The target is the IS66 family insertion sequence element accessory protein TnpB.

Target sequence: MGIEAVCGAAESKSGMYWVVGASVDFRCGAERLLMQVREVLGRNPLDGSAFVFRNRRSNRIKVLRVDAQGVWLATRRLHEGRFCWVSALEPMASLTRRQFRWLCAGVDWQRLSASLPLEMQV

Starting binder: MMTLQEADDFVDDVLFEKYKDKIKSNEIAGRDEGVTLVFKVKSDDKASDVFKPMSVELGDYEANHVVDEENNVITVLVKPKNQ

Predicted structure:
């Protein structure tokens, strides 16, 4: 199960989808990322939400989620191109499930969100 | 046994340089009990043709795989050695 599974209907009912603006050191494991959510972002990482982080180059992402089975961590790397991201100065922003799927797929989710009503996209 | 960190290192150190001209993106996901690798193959290549030599690199790991020719995706499920 990859990043797409995090967007499943059962998962979306229990939490939010967050994008973190600042890059992180991708040598960080799950424990350090959880500490960053709790200590730096001021969020409860155990509420079923998903958090997406980027490296400096924005060609890799990590998706972190805690559920009843424990800590789930996924990373995705684009061979060419970059993930579309919020300002690095944005501490974090909430995404809809659709926007999260677009971001993780490497789509320009900000442009799509501005062009079409969210309910017209699956 | 393959942890998420070991999987990331294996993909970066062994697979990326050999297959980067044939792969659009890769994904590594999992928990402590198992790791999933996903490779989205470029449209000019067939997933099955890319997987054949890649499977040799995976030889020491106990792994199951699915090759989706229609979507050009290779999925590898790597189990801990002691299962």

All structures here were computed, and every effect on binding is a prediction drawn from them rather than a measurement.

Step 1 made F16->L + N26->W in the starting binder. F16, in the first helix, had rested against target R77 and H79, while N26, in the first strand, paired with the backbone of R77. Computed binding went down sharply, and the edits were dropped. No reliable bound structure emerged, so contacts could not show which edit was responsible.

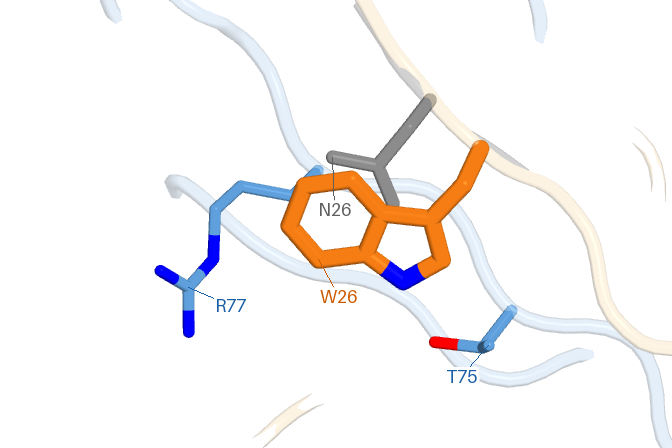
N26->W beside target T75 and R77, with the old side chain gray, the new one orange and target residues blue. The close-ups each come from a single predicted structure, whose polar contacts are dashed; some don't hold up in repeat predictions, and the text doesn't count them.

Step 2 tried D12->W + K20->N. The helix residue D12 had formed salt bridges with target R60 and R77, and the loop residue K20 a backbone hydrogen bond to target H79. The pair was predicted to be strongly deleterious and was discarded. The binder could not be placed with confidence, perhaps because tryptophan cannot balance the arginines' charge, though neither edit was tested alone.

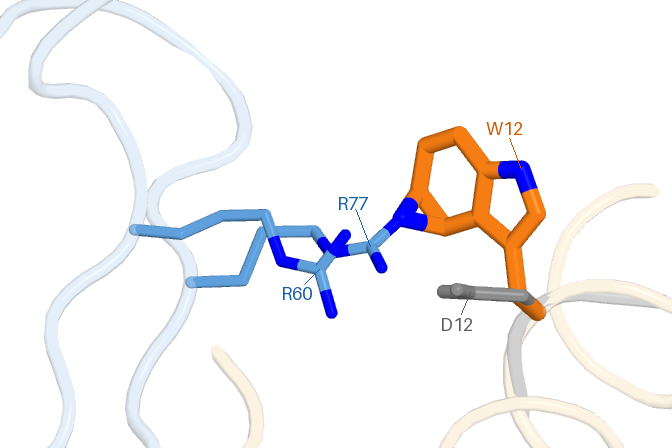
D12->W with target R60 and R77.

Step 3 introduced S25->A + N26->D in the first strand, where S25 had lain against target L78 and N26 had paired with the target R77 backbone. The modelled interface improved, and this design became the parent for further edits. A25 only grazed the target, while D26 kept the backbone pairing, packed and formed a salt bridge with R77, and hydrogen-bonded to target H79. An acid beside the arginine is a plausible explanation, although alanine may have contributed.

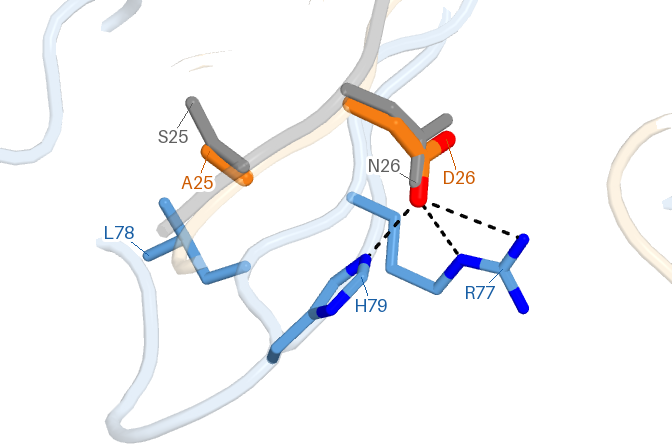
S25->A + N26->D with target R77, L78 and H79.

Step 4 combined D26->Q + R31->Y. D26 had engaged target R77 and H79; the loop residue R31 had a salt bridge to target D67, a hydrogen bond to the G70 backbone and contact with W72. The result was predicted to be neutral, and the parent stayed. Q26 kept everything but the salt bridge, and Y31 hydrogen-bonded to D67 and lay along target Q69 through W72. Binder D8 also lost its salt bridge to target R60. The tyrosine's broader packing may have offset the missing charge pairs.

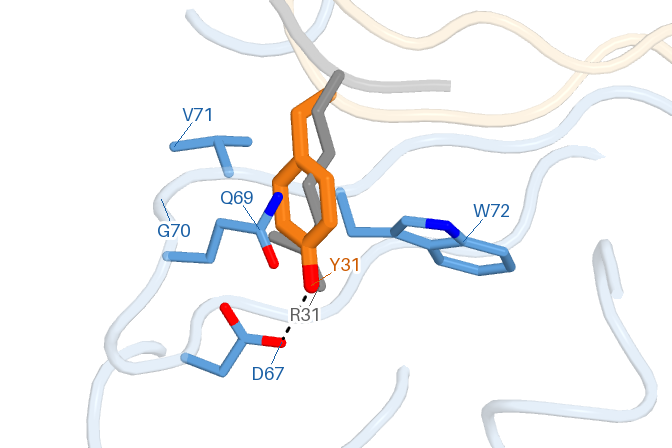
R31->Y with target D67, Q69, G70, V71 and W72.

In step 5, D26->G + D32->Q replaced the acid facing target R77 and H79, along with a loop residue that had no lasting target contact. The variant was predicted to bind much more weakly and was set aside. It found no dependable binding position. Glycine removes the side chain and tends to loosen strands, making it the likelier cause.

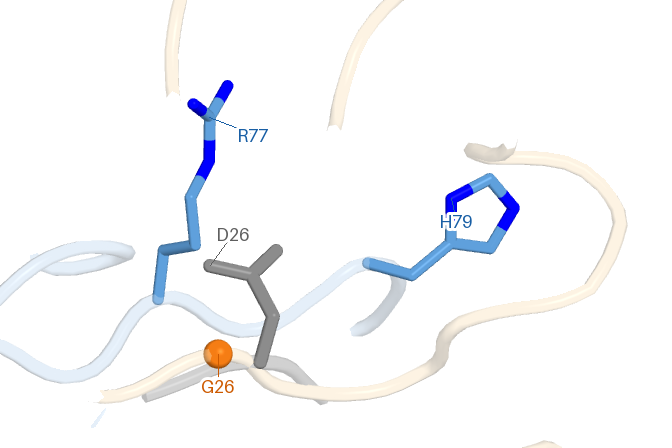
D26->G with target R77 and H79.

Step 6 applied K24->L + D26->G to strand residues that had paired with the backbones of target H79 and R77, respectively. Computed binding fell steeply, leaving the parent in place. Again no convincing complex formed. The shared glycine edit strengthened the suspicion from step 5 without clearing either partner edit.

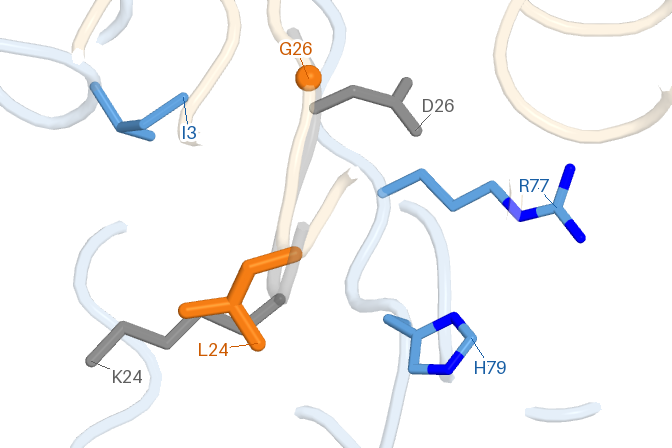
K24->L + D26->G with target I3, R77 and H79.

Step 7 was M1->G + I28->V. The binder's M1 had no consistent target contact, whereas the strand residue I28 met target T75 through both backbone and side chain. The edits were predicted to be beneficial and were carried forward. G1 stayed uninvolved, V28 kept only the backbone pairing, and binder D8 lost its salt bridge to target R60. These contacts did not explain the gain.

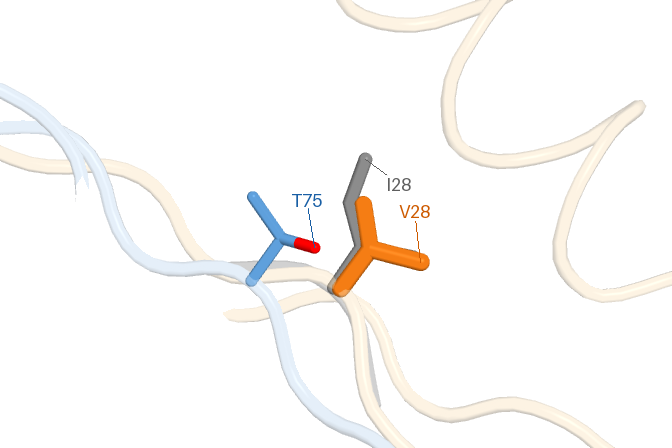
I28->V with target T75.

Step 8 made G30->Y, at a strand glycine that had paired with the backbone of target L73. The modelled interface deteriorated greatly, so glycine stayed. Y30 preserved that pairing, but binder A29 came off target W72, and binder R31 and T36 lost hydrogen bonds to the backbones of target G70 and M1. New contacts, including binder L4 against L73, did not compensate. The ring probably forced its neighbours to shift.

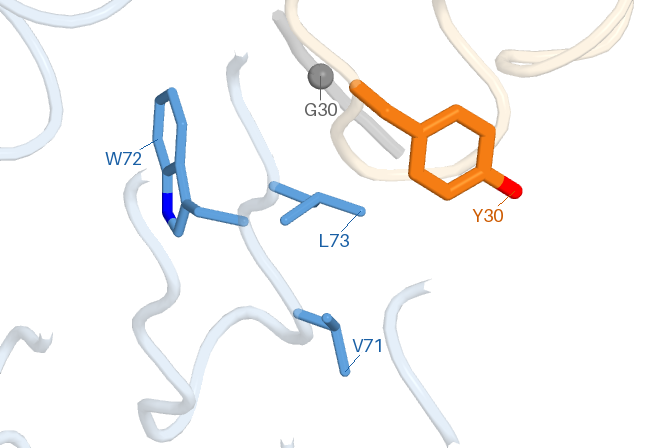
G30->Y with target V71, W72 and L73.

Step 9 tested D8->Q in the first helix, where the aspartate by then only brushed target T75. Computed binding went up, and Q8 joined the parent. It lightly touched target R60 and T75, while binder T36 gained packing against target M1. A neutral amide may be cheaper to shield from water than an unpaired acid, but the contacts offered little evidence.

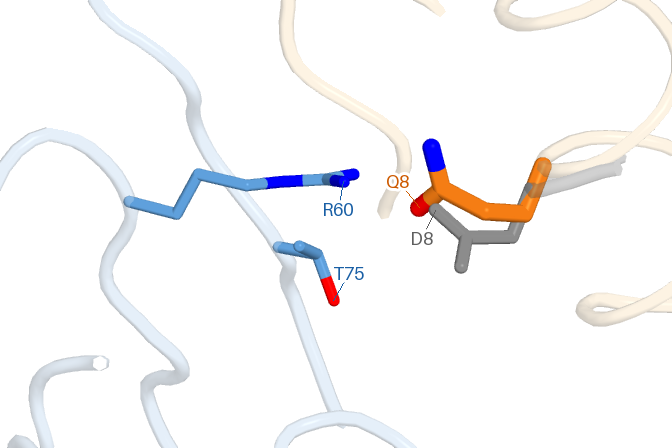
D8->Q with target R60 and T75.

Step 10 put two aromatics into the strand with D26->Y + A29->F. D26 had bonded to target R77 and H79, and A29 had sat against target W72 and A74. The combination was predicted to be highly deleterious and was not kept. Y26 lost the salt bridge and the H79 hydrogen bond. F29 additionally reached target M1 and G2, but binder T36 lost its hydrogen bond to that methionine's backbone, and binder I23 released H79. The added packing apparently could not repay these losses.

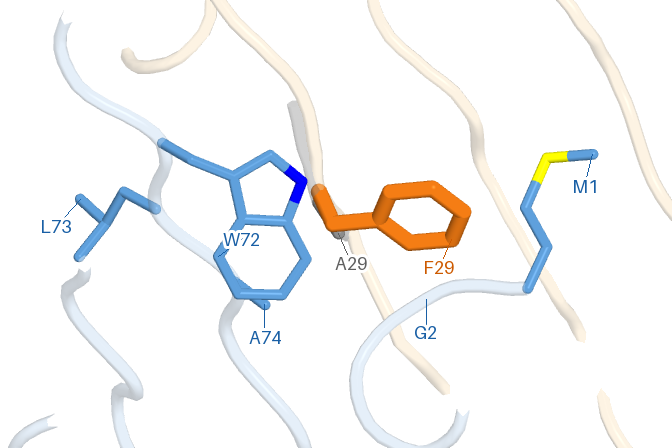
A29->F with target M1, G2, W72, L73 and A74.

Step 11 joined D12->E + G30->Q. D12 had bridged target R60 and R77, and G30 had paired with target L73. This design was predicted to bind far more weakly, and the parent was retained. Its placement on the target was uncertain. Crowding at position 30 would fit step 8, although the longer acid at position 12 could also have mattered.

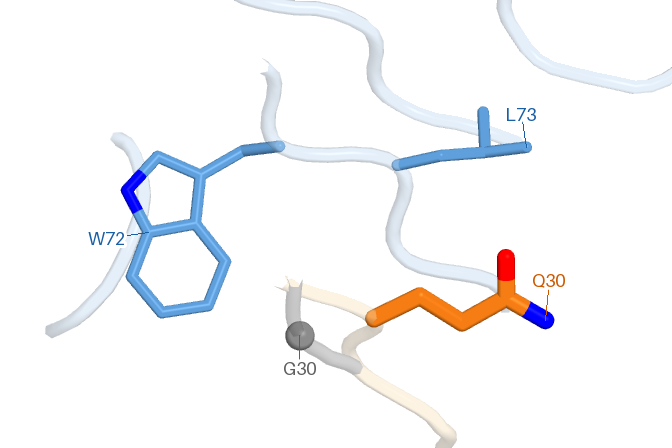
G30->Q with target W72 and L73.

Step 12 placed charges in the first helix through L4->K + F16->E. L4 had skimmed target L73, and F16 had leaned on target R77 and H79. Computed binding went down heavily, and both edits were abandoned. No trustworthy complex was available to inspect, but losing hydrophobic side chains may have disturbed the interface or the binder's own fold.

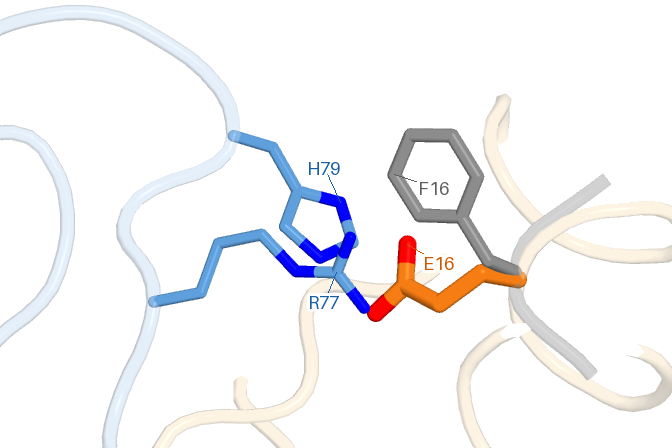
F16->E, overlaid on the parent's pose, with target R77 and H79.

Step 13 made E27->G alone. This strand glutamate had packed against target G2, I3 and R76, hydrogen-bonded to the I3 backbone and formed a salt bridge with R76. The modelled interface deteriorated severely, so E27 remained. G27 made only glancing contact with target T75 and R76, and binder T36 left target M1, though binder V38 reached target I3 and V6. The glutamate seemed to tie the target's N-terminus and R76 to the binder, and glycine may also have slackened the strand.

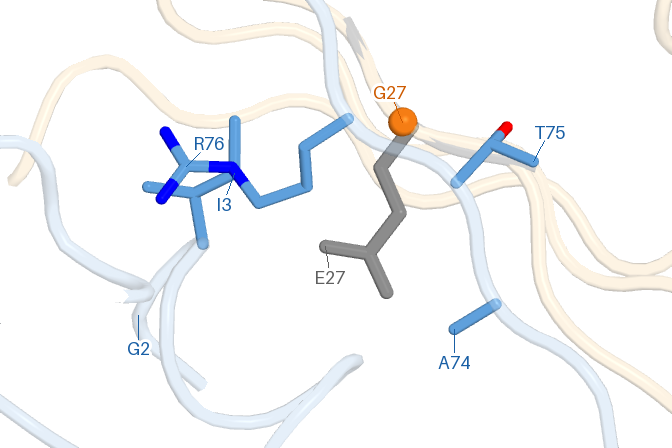
E27->G with target G2, I3, A74, T75 and R76.

Step 14 tried D26->Y + V28->E, changing the acid beside target R77 and H79 and the valine paired with target T75. The edits were predicted to be very deleterious and went no further. Modelling gave no settled arrangement. Tyrosine had lacked the salt bridge in step 10, and glutamate favors strands less than valine does, so either could have contributed.

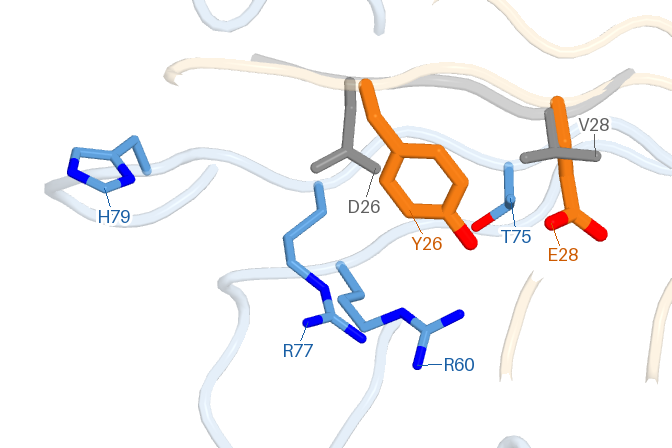
D26->Y + V28->E with target R60, T75, R77 and H79.

Step 15 brought F16->Y + V35->P. F16 had packed against target R77 and H79, while the loop residue V35 had no persistent target contact. The variant was predicted to bind more tightly and became the parent. Y16 kept the same partners, and P35 gained none, leaving the improvement unexplained by contacts. A more polar ring or a stiffer loop might have helped.

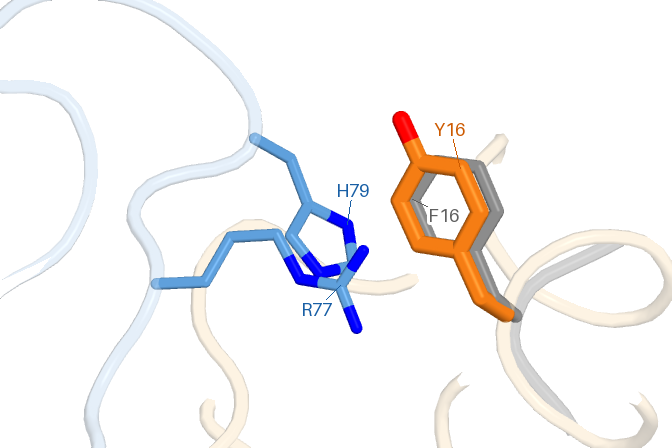
F16->Y with target R77 and H79.

Step 16 made A25->S + D26->H. A25 had only grazed target R77 through H79, while D26 held its salt bridge to R77 and hydrogen bond to H79. Computed binding went down, and the parent stood. S25 regained contact with target L78, and H26 kept the aspartate's contacts except the salt bridge. Together with step 3, this suggested that the negative charge was worth more than serine's packing.

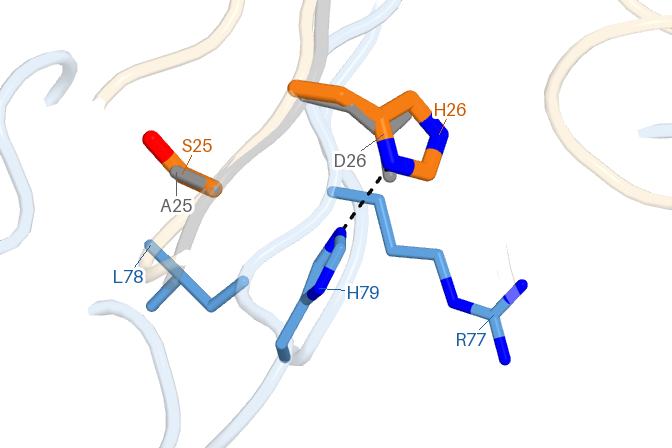
A25->S + D26->H with target R77, L78 and H79.

Step 17 paired K20->Y + E27->R. K20 had scarcely reached target H79, whereas E27 engaged target I3 and R76. The design was predicted to bind much more weakly and was rejected. It could not be positioned reliably. Repulsion between binder R27 and target R76 was a likely factor, consistent with the cost of removing the glutamate in step 13.

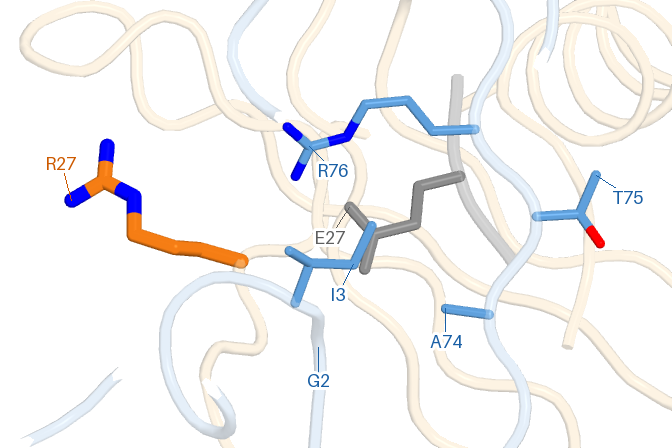
E27->R, overlaid on the parent's pose, with target G2, I3, A74, T75 and R76.

The best design was the one from step 15, carrying M1->G + D8->Q + F16->Y + S25->A + N26->D + I28->V + V35->P. Its interface was modelled with confidence, and it was predicted to bind far more tightly than the start.

Final binder: GMTLQEAQDFVDDVLYEKYKDKIKADEVAGRDEGPTLVFKVKSDDKASDVFKPMSVELGDYEANHVVDEENNVITVLVKPKNQ

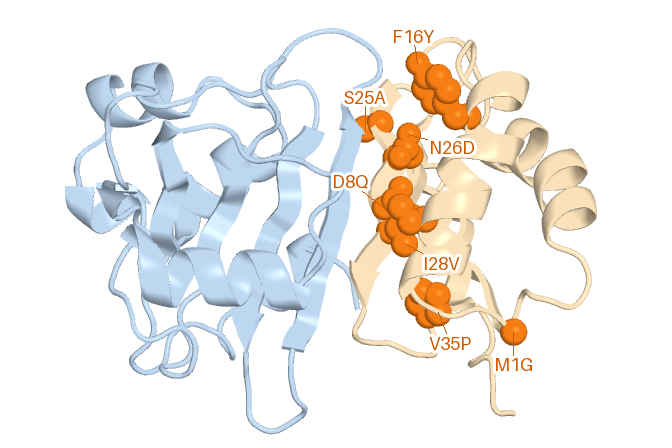
The whole final complex, with the target pale blue, the binder pale orange and side chains that differ from the start as orange spheres.

The predictions favored a binder strand whose positions 24, 26, 28 and 30 paired with the backbones of target H79, R77, T75 and L73. Around it they favored acids facing the target's arginines: binder D12 toward R60 and R77, D26 toward R77, and E27 toward R76, the last supported by a single edit. Neutral glutamine was preferred at binder position 8 once the salt bridge there had gone. The best models also kept an aromatic at 16 against target R77 and H79, small residues at 29 and 30, and R31 beside target D67, where tyrosine appeared tolerable. The predictions argued most directly against removing E27 or adding bulk at G30. From paired edits only, they also argued against glycine or large aromatics at 26, replacing D12, and charges at 4 and 16.